# An antibody Fv against a MazG catalytic core domain

A phenylalanine, its ring carried on a loop near the amino terminus, marks one end of a binding site that continues across neighbouring helices. The target was the putative catalytic core domain of a MazG NTP pyrophosphohydrolase from a marine sediment metagenome. Every structure and outcome described here was computed rather than measured.

Target sequence: MDKDFDFKLAEPTELQVITRAIWNWANEIMPNRTPADAIKKLSMEEVPELWRSIKENGEVDEGEIADVLILALDICEMSCIDPAEAIHNKMVINMGRRWKFEHGVLQHED

Starting Fv: VH: EVQLQQSGPELVQPGASVKISCKTSGYPFNRQNIHWVKQSHGKSLEWIGGIRIKNDKTSYKQSFKDKATLTVDKSSSTAYMELNSLTSEDSAVYYCATHHHMYWGQGTLVTVSA VL: DILLTQSPAILSVSPGERVSFSCRASQSLKYGLHWFQQRINGSPRLLIEYISVKVSGIPSRFSGSGSGTDFTLTINSVESEDIADYYCQQSKKTPLTFGSGTKLEIK

Predicted structure:
Amino acid sequence: MDKDFDFKLAEPTELQVITRAIWNWANEIMPNRTPADAIKKLSMEEVPELWRSIKENGEVDEGEIADVLILALDICEMSCIDPAEAIHNKMVINMGRRWKFEHGVLQHED
Amino acid sequence: EVQLQQSGPELVQPGASVKISCKTSGYPFNRQNIHWVKQSHGKSLEWIGGIRIKNDKTSYKQSFKDKATLTVDKSSSTAYMELNSLTSEDSAVYYCATHHHMYWGQGTLVTVSA
Amino acid sequence: DILLTQSPAILSVSPGERVSFSCRASQSLKYGLHWFQQRINGSPRLLIEYISVKVSGIPSRFSGSGSGTDFTLTINSVESEDIADYYCQQSKKTPLTFGSGTKLEIK
């Protein structure tokens, strides 16, 4: 744990491996894509499709959530963001904040 | 396109110091970890150390702790390695490389004259 | 320190032959084993990362396999441009270490 947060030059995580595999695949078929291209696809296609699976079938579709995750991780790699580190850092912040429920989701106060 | 451009060859006298630069382009510099690698003539690659640009944290191979100093200049997107107290054993090609070993500089030849 | 042992030191093969490079680690590696190519007068070039993930732009004839302490880089049908030194490198723990390399020669 301590070496992961002090210096991230070694000891790859499974999430890093998956992220790199996704990026290498996407880079072979769409080498000129940008983070903006991926964000557009995420917002205009994948998130609406995920929403439809809930509205139509009453549950989260595994394939649709996988598509969301794949795009998010590709965006991380294109932007040189370590997803495990980014999530960890954000969760440390989240656990120190005050929260409220609004419309079925957590909202931070301020 | 991502490029790591290293400074040119150095010919130096024993006891001197040298500072090698590694300028990056085409990539978010502040999110990189930069590694430095030594390759003596006819020998394998040897990791010297690395620097996490986000927070300037460094890690060194023990044998290089008193030999090498890694720094960065965020405004020019350039990483530096300074080698001190040079001897003939420091004569080598030195490479910088990015996080995940995807991109390498062209190498900098350092020759310590006899 | 994690020692990487590459064998043999030299592989000499004919064009079109299948060739395998061996890398053995002194302790079990999880995902952190990578393969580099270095042509004469060139910089190292990443071929395979995380044991078996082929890097974008690397020809399909290259593949990696292995687990634990035993790892293999394979060229399915060697071409003349593959004349180079090949290194394995571990990233499980610092200090990062490289194997001593295997030189590929074409008969």
């Amino acid at each position: 744990m301590d070496k992961d947060f002090d210096f991230k030059l070694a000891e790859p995580t499974e999430l890093q491996v998956i992220t790199r595999a996704i990026w290498n695949w996407a880079n072979e078929i769409m080498p000129n894509r940008t983070p903006a291209d991926a964000i557009k696809k995420l917002s205009m296609e994948e998130v609406p499709e995920l929403w439809r699976s809930i509205k139509e079938n009453g549950e989260v579709d595994e394939g649709e959530i996988a598509d969301v995750l794949i795009l998010a991780l590709d965006i991380c790699e294109m932007s040189c963001i370590d997803p495990a580190e980014a999530i960890h850092n954000k969760m440390v912040i989240n656990m120190g904040r005050r929260w409220k429920f609004e419309h079925g989701v957590l909202q931070h106060e301020d | 396109e991502v490029q790591l451009q290293q400074s040119g060859p150095e010919l130096v006298q024993p006891g001197a110091s040298v500072k090698i630069s590694c300028k990056t382009s085409g990539y978010p510099f502040n999110r990189q970890n930069i590694h430095w690698v030594k390759q003596s003539h006819g020998k394998s690659l040897e990791w010297i150390g690395g620097i996490r640009i986000k927070n300037d944290k460094t890690s060194y191979k023990q044998s290089f702790k008193d030999k090498a100093t890694l720094t960065v200049d965020k405004s020019s997107s350039t990483a530096y390695m300074e080698l001190n107290s040079l001897t003939s054993e420091d004569s080598a090609v030195y490479y910088c490389a990015t996080h995940h070993h995807m991109y390498w500089g062209q190498g900098t030849l350092v020759t310590v004259s006899a | 320190d994690i020692l990487l042992t590459q064998s043999p030191a030299i592989l000499s093969v004919s064009p079109g032959e299948r060739v395998s490079f061996s890398c053995r680690a002194s302790q079990s590696l999880k995902y952190g084993l990578h393969w580099f190519q270095q042509r004469i007068n060139g910089s190292p070039r990443l071929l395979i990362e995380y044991i078996s993930v082929k890097v974008s732009g690397i020809p399909s004839r290259f593949s990696g396999s292995g687990s634990g302490t035993d790892f293999t880089l394979t060229i399915n049908s060697v071409e003349s441009e593959d004349i180079a030194d090949y290194y394995c490198q571990q990233s499980k723990k610092t200090p990062l270490t490289f194997g001593s390399g295997t030189k590929l020669e074409i008969k």

Numbering runs sequentially along each chain. The prefixes H: and L: mark the binder's heavy and light chains, and residues without a prefix belong to the target. Each round was compared with the parent, the best design up to that point.

## The light chain and the Val17–Asn27 helix

Round 1 changed H:methionine 102 to proline, L:tyrosine 31 to leucine, L:tyrosine 50 to isoleucine and L:valine 55 to threonine. The methionine had rested on Trp23, and the valine had grazed Asn24 and Glu28. L:Tyr31 had covered Pro12, Thr13, Glu14 and Val17, and L:Tyr50 had covered Pro12, Val17 and Arg20. The variant's predicted binding fell far below the parent's, and no reliable complex emerged. Branched side chains may not have replaced the broad faces of two rings.

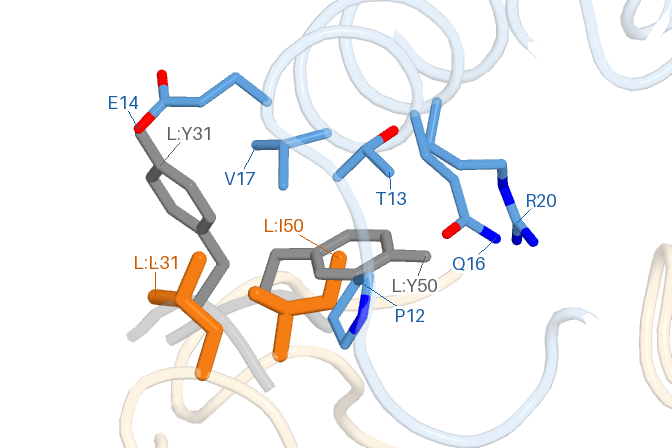
L:tyrosine 50 to isoleucine and L:tyrosine 31 to leucine beside Pro12, Val17 and Arg20, with old side chains gray, new ones orange and target residues blue. Each close-up shows one of several predicted models, with close polar atoms joined by dashes; the text follows the consensus of the predictions, so the two can differ.

Round 2 changed H:glycine 50 to isoleucine, H:threonine 58 to aspartate, L:serine 56 to aspartate and L:serine 91 to aspartate. L:Ser56 had hydrogen-bonded to Asn24 and Asn27. The glycine had brushed Phe7, L:Ser91 had brushed Ala10 and Pro12, and the threonine had no steady partner. Together, these changes severely impaired predicted binding, leaving the docking uncertain. A carboxylate at L:56 might have been repelled by nearby Glu28.

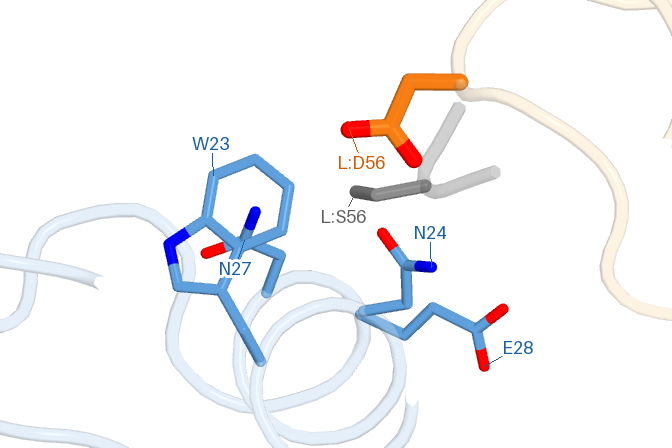
L:serine 56 to aspartate beside Asn24, Asn27 and Glu28.

## The Phe7–Leu9 loop

Round 3 changed L:threonine 94 to leucine, at a CDR-L3 position with no lasting target contact. For predicted binding, the change was highly beneficial. The leucine packed against Leu9 and Ala10, and H:Lys57 gained contact with Phe7. A longer, nonpolar side chain probably buried greasy surface that threonine had left uncovered. This variant became the parent.

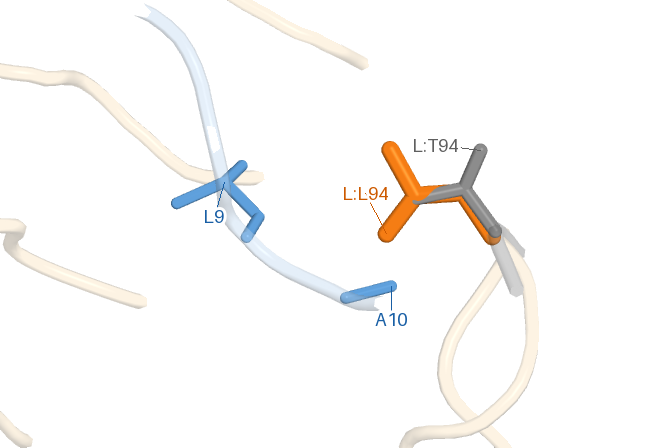
L:threonine 94 to leucine beside Leu9 and Ala10.

Round 4 changed H:arginine 52 to isoleucine, H:asparagine 55 to phenylalanine, L:glutamate 49 to asparagine and L:leucine 96 to phenylalanine. The arginine had lain against Asp6 and Phe7, bonding to the Asp6 backbone and forming a salt bridge with Glu85. The glutamate had paired with Arg20 and hydrogen-bonded to Asn24. H:Asn55 had only skimmed Asp6, as had L:Leu96 with Leu9 and Ala10. The variant lost much predicted affinity and could not be placed dependably. Removing two salt bridges at once was one plausible cause.

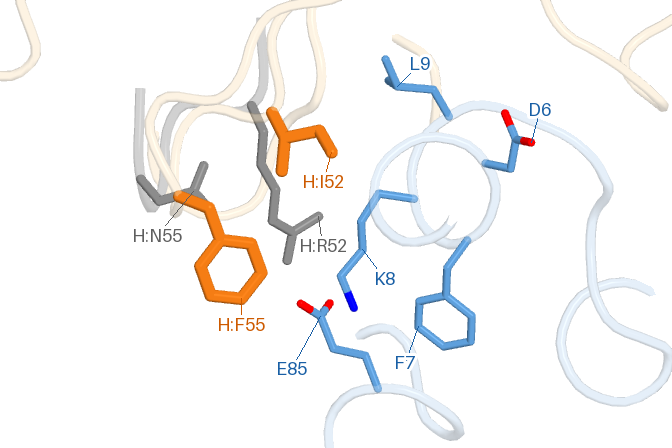
H:arginine 52 to isoleucine and H:asparagine 55 to phenylalanine near Asp6, Phe7 and Glu85.

Round 5 changed only H:arginine 52 to tyrosine, again replacing the partner of Asp6, Phe7 and Glu85. Predicted binding paralleled that of the parent, which was retained. The tyrosine packed against Lys8 and Glu85 and hydrogen-bonded to the latter, while H:Lys57 left Phe7. A neutral hydrogen-bond donor could evidently stand in for this salt bridge.

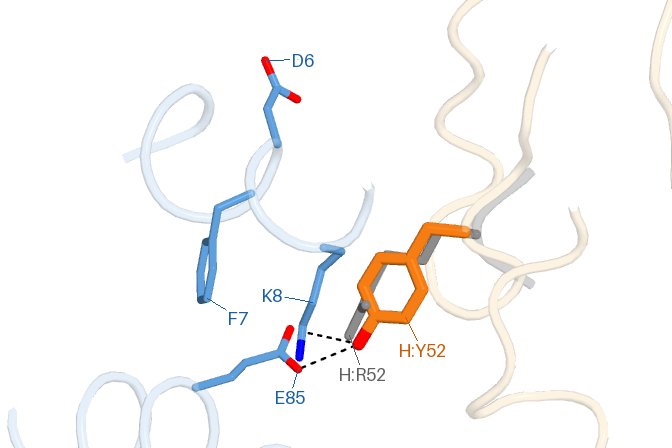
H:arginine 52 to tyrosine among Asp6, Phe7, Lys8 and Glu85.

Round 6 combined H:arginine 52 to tyrosine with H:proline 28 to tyrosine, H:asparagine 33 to threonine and H:serine 59 to leucine. Besides the arginine's contacts, the proline had grazed Ser79 and Cys80, the asparagine had met Leu9, and the serine had met Phe7. Introduced together, the changes improved predicted binding and gave the next parent.

H:Tyr28 packed on Ser79 and Cys80, H:Leu59 spanned Phe7 and Leu9, and H:Tyr52 lay on Phe7 while bonding to Glu85. H:Thr33 only brushed the loop. H:Tyr27 and H:His99 lost contact with Cys80, and the histidine also lost a hydrogen bond to Glu77. The added packing presumably outweighed these losses, although no single change could be credited.

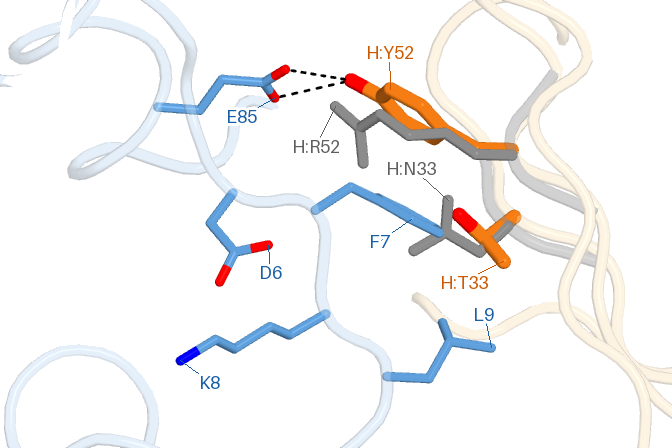
H:arginine 52 to tyrosine and H:asparagine 33 to threonine near Phe7, Leu9 and Glu85.

Round 7 changed H:tyrosine 52 to tryptophan, H:lysine 57 to serine, L:serine 91 to tyrosine and L:lysine 92 to tryptophan. The tyrosine had engaged Phe7 and Glu85, the lysine at H:57 had skimmed Phe7, and both light-chain residues had formed backbone hydrogen bonds with Glu11. For predicted binding, the set was strongly detrimental.

H:Trp52 touched Asp6 and Glu85 without the hydrogen bond or the Phe7 contact, and H:Ser57 grazed Asp6. L:Tyr91 gave up Glu11 and met Leu9, while L:Trp92 kept its bond and packed on Glu11 and Pro12. New hydrogen bonds formed elsewhere, but H:Leu59 lost Leu9, and L:Tyr31 lost Pro12 and Thr13. The bulky rings may have displaced better-fitting neighbours.

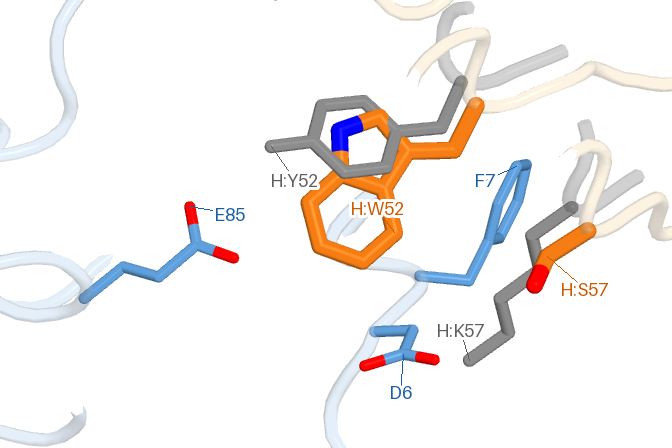
H:tyrosine 52 to tryptophan and H:lysine 57 to serine near Asp6, Phe7 and Glu85.

## The Ser79–Ile81 edge

Round 8 changed H:tyrosine 28 to isoleucine, H:lysine 57 to arginine, L:serine 56 to glycine and L:serine 91 to aspartate. The tyrosine had covered Ser79 and Cys80, and L:Ser56 had bonded to Asn24, Asn27 and Glu28. The other two had lain by Phe7 and Glu11, respectively. The variant lost predicted affinity.

H:Ile28 found no steady partner, and L:Gly56 kept only the backbone bond to Asn24. These losses apparently outweighed the gains, which included a salt bridge from H:Arg57 to Asp4 and a bond from H:His101 to Glu77. L:Asp91 still held Glu11 and also packed on Pro12.

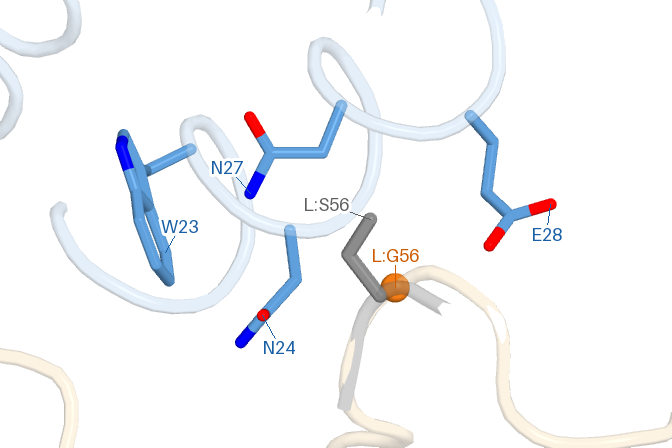
L:serine 56 to glycine beside Asn24, Asn27 and Glu28.

Round 9 changed H:tyrosine 28 to glycine, H:arginine 31 to asparagine, L:serine 91 to glycine and L:leucine 94 to phenylalanine. Alongside H:Tyr28, the arginine had bonded to the Ser79 backbone and lain across Cys80 and Ile81. The serine had held Glu11, and the leucine had covered Leu9 and Ala10. The variant was predicted to underperform the parent badly and had no well-defined orientation. The two shortened CDR-H1 residues probably could not reach this edge.

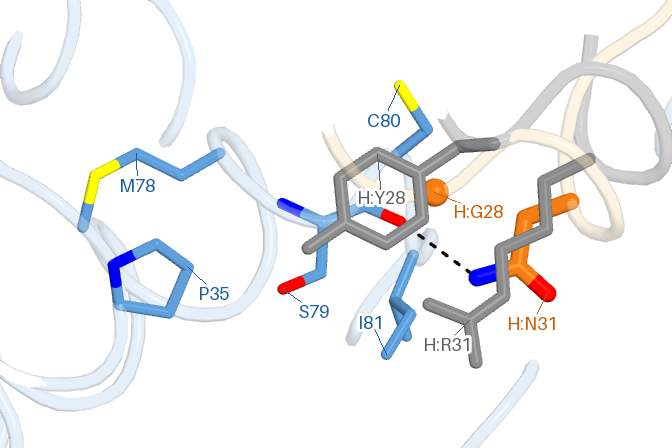
H:arginine 31 to asparagine and H:tyrosine 28 to glycine near Ser79, Cys80 and Ile81.

Round 10 changed H:tyrosine 28 to glutamate, H:tyrosine 52 to glycine, H:histidine 101 to glycine and L:lysine 54 to leucine. The first ring had covered Ser79 and Cys80, and the second had engaged Phe7 and Glu85. The histidine had no stable contact, and the lysine had brushed Asn24 and Glu28. The changes greatly impaired predicted binding, and no trustworthy complex resulted. Losing both rings may have loosened two patches at once.

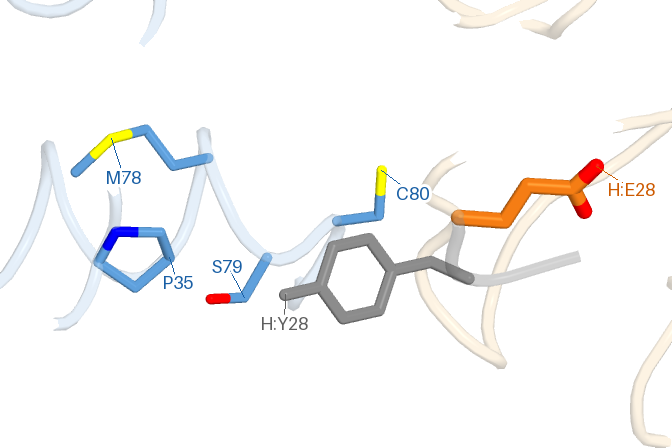
H:tyrosine 28 to glutamate, laid onto the parent's pose near Met78, Ser79 and Cys80.

## The Pro12–Arg20 surface

Round 11 changed H:lysine 54 to tyrosine, H:histidine 100 to serine, L:tyrosine 31 to histidine and L:tyrosine 50 to methionine. The heavy-chain residues had only grazed Glu85 and Glu77, respectively, whereas the tyrosines had shared Pro12 and Val17. The combination was highly detrimental to predicted binding, and its placement was unresolved. A smaller ring and a flexible chain may have covered this surface poorly.

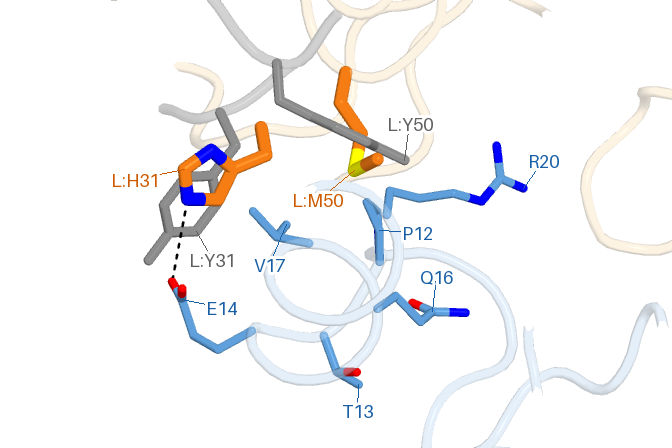
L:tyrosine 31 to histidine and L:tyrosine 50 to methionine near Pro12, Val17 and Arg20.

Round 12 changed H:arginine 31 to lysine, H:threonine 33 to proline, L:tyrosine 50 to isoleucine and L:lysine 93 to tyrosine. The arginine had gripped Ser79 through Ile81, and the tyrosine had covered Pro12, Val17 and Arg20. The threonine had skimmed Phe7 and Leu9, and the lysine had skimmed Ala10. Predicted affinity dropped sharply, with no credible docking. Keeping L:Tyr31 and a positive charge at H:31 was not enough, perhaps because the L:50 ring or the arginine's shape mattered.

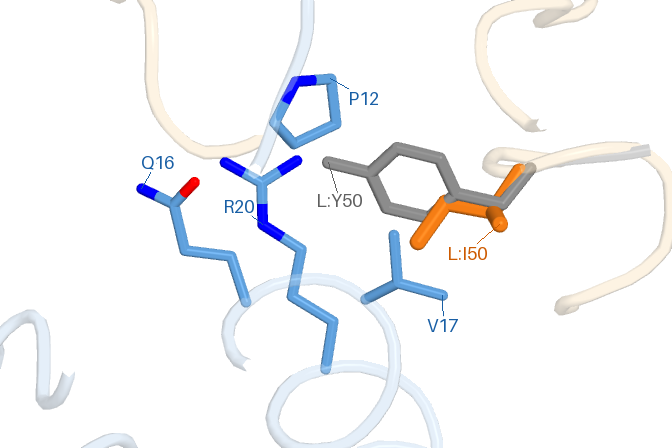
L:tyrosine 50 to isoleucine beside Pro12, Val17 and Arg20.

Round 13 changed H:histidine 100 to methionine, L:tyrosine 31 to tryptophan, L:tyrosine 50 to aspartate and L:serine 56 to alanine. The histidine had brushed Glu77, the tyrosines had covered Pro12 and Val17, and the serine had bonded to Asn24, Asn27 and Glu28. Predicted binding fell far short of the parent's, and the geometry was uncertain. Aspartate might have paired with Arg20, but would have offered little to the nonpolar residues beside it.

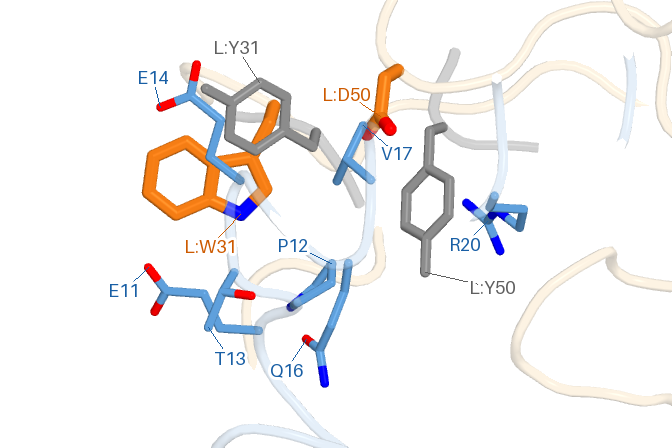
L:tyrosine 31 to tryptophan and L:tyrosine 50 to aspartate near Pro12, Glu14, Val17 and Arg20.

Round 14 changed H:leucine 59 to alanine, L:glycine 32 to isoleucine, L:glutamate 49 to isoleucine and L:lysine 92 to tyrosine. The leucine had spanned Phe7 and Leu9, and the glycine had grazed Pro12. The glutamate had held Arg20 and Asn24, and the lysine's backbone had held Glu11. These changes severely impaired predicted binding, and the model settled on no reliable arrangement. As in round 4, Arg20 lost its acidic partner, although crowding at L:32 could also have contributed.

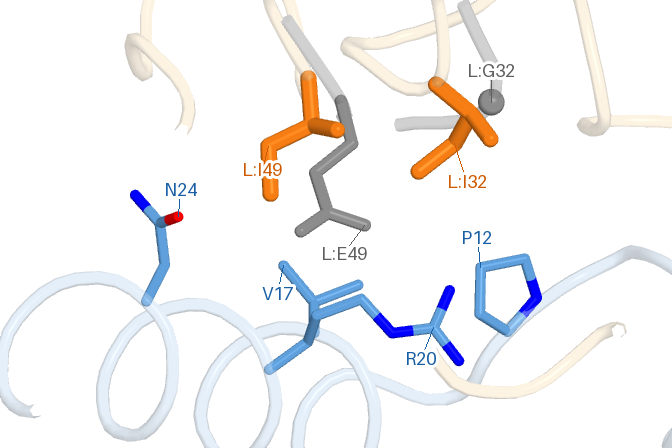
L:glutamate 49 to isoleucine and L:glycine 32 to isoleucine near Pro12, Arg20 and Asn24.

## CDR-H3 between Leu9 and Cys80

Round 15 changed H:histidine 99 to arginine, where the histidine had lightly touched Leu9. For predicted binding, the change was detrimental. The arginine packed against Cys80 but formed no salt bridge, and the contacts did not explain the decline.

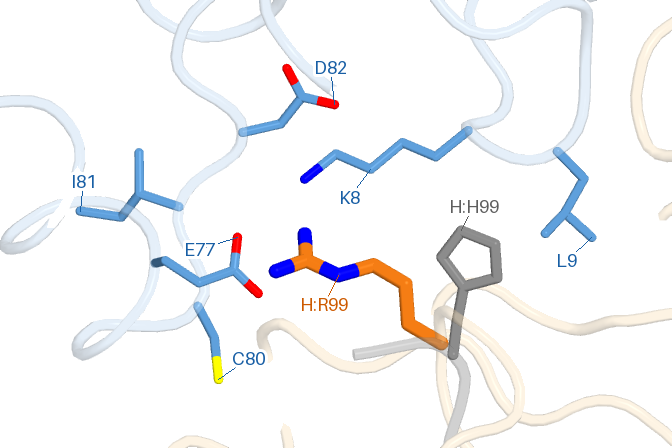
H:histidine 99 to arginine among Leu9, Glu77 and Cys80.

## The interface as a whole

The best design came from round 6 and carried L:Leu94, H:Tyr28, H:Thr33, H:Tyr52 and H:Leu59. It was predicted to bind far better than the starting Fv, with moderate confidence in the modelled interface.

Final Fv: VH: EVQLQQSGPELVQPGASVKISCKTSGYYFNRQTIHWVKQSHGKSLEWIGGIYIKNDKTLYKQSFKDKATLTVDKSSSTAYMELNSLTSEDSAVYYCATHHHMYWGQGTLVTVSA VL: DILLTQSPAILSVSPGERVSFSCRASQSLKYGLHWFQQRINGSPRLLIEYISVKVSGIPSRFSGSGSGTDFTLTINSVESEDIADYYCQQSKKLPLTFGSGTKLEIK

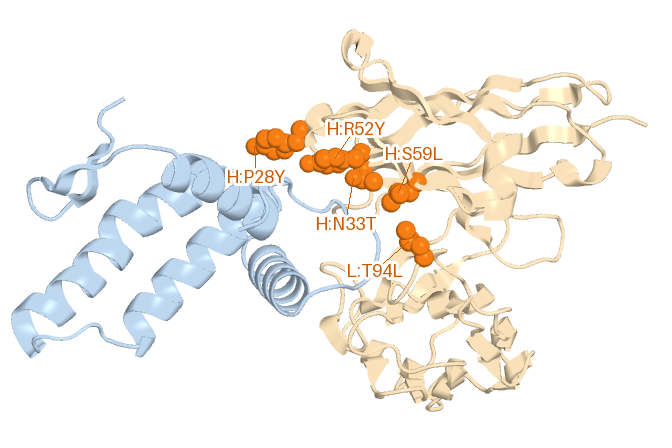
The final complex, with the target pale blue, the binder pale orange and side chains that differ from the start as orange spheres.

The predictions favored nonpolar cover for Phe7, Leu9 and Ala10. Leucine at L:94 gave the only gain traced to one change, and it shared Leu9 with H:Leu59, H:His35 and H:Trp47. At H:52, tyrosine or arginine supplied a partner for Glu85. The Ser79–Ile81 edge was best served by tyrosine at H:28 and arginine at H:31.

On the light chain, the models favored tyrosines at L:31 and L:50 over Pro12 and Val17, glutamate at L:49 opposite Arg20, and a small hydroxyl side chain at L:56 beside Asn27 and Glu28. The backbone at L:91 and L:92 held Glu11. Most of these preferences rested on grouped changes and remained tentative. The predictions argued against removing those tyrosines or the Arg20 salt bridge, crowding L:91 and L:92 with large rings, and placing arginine at H:99.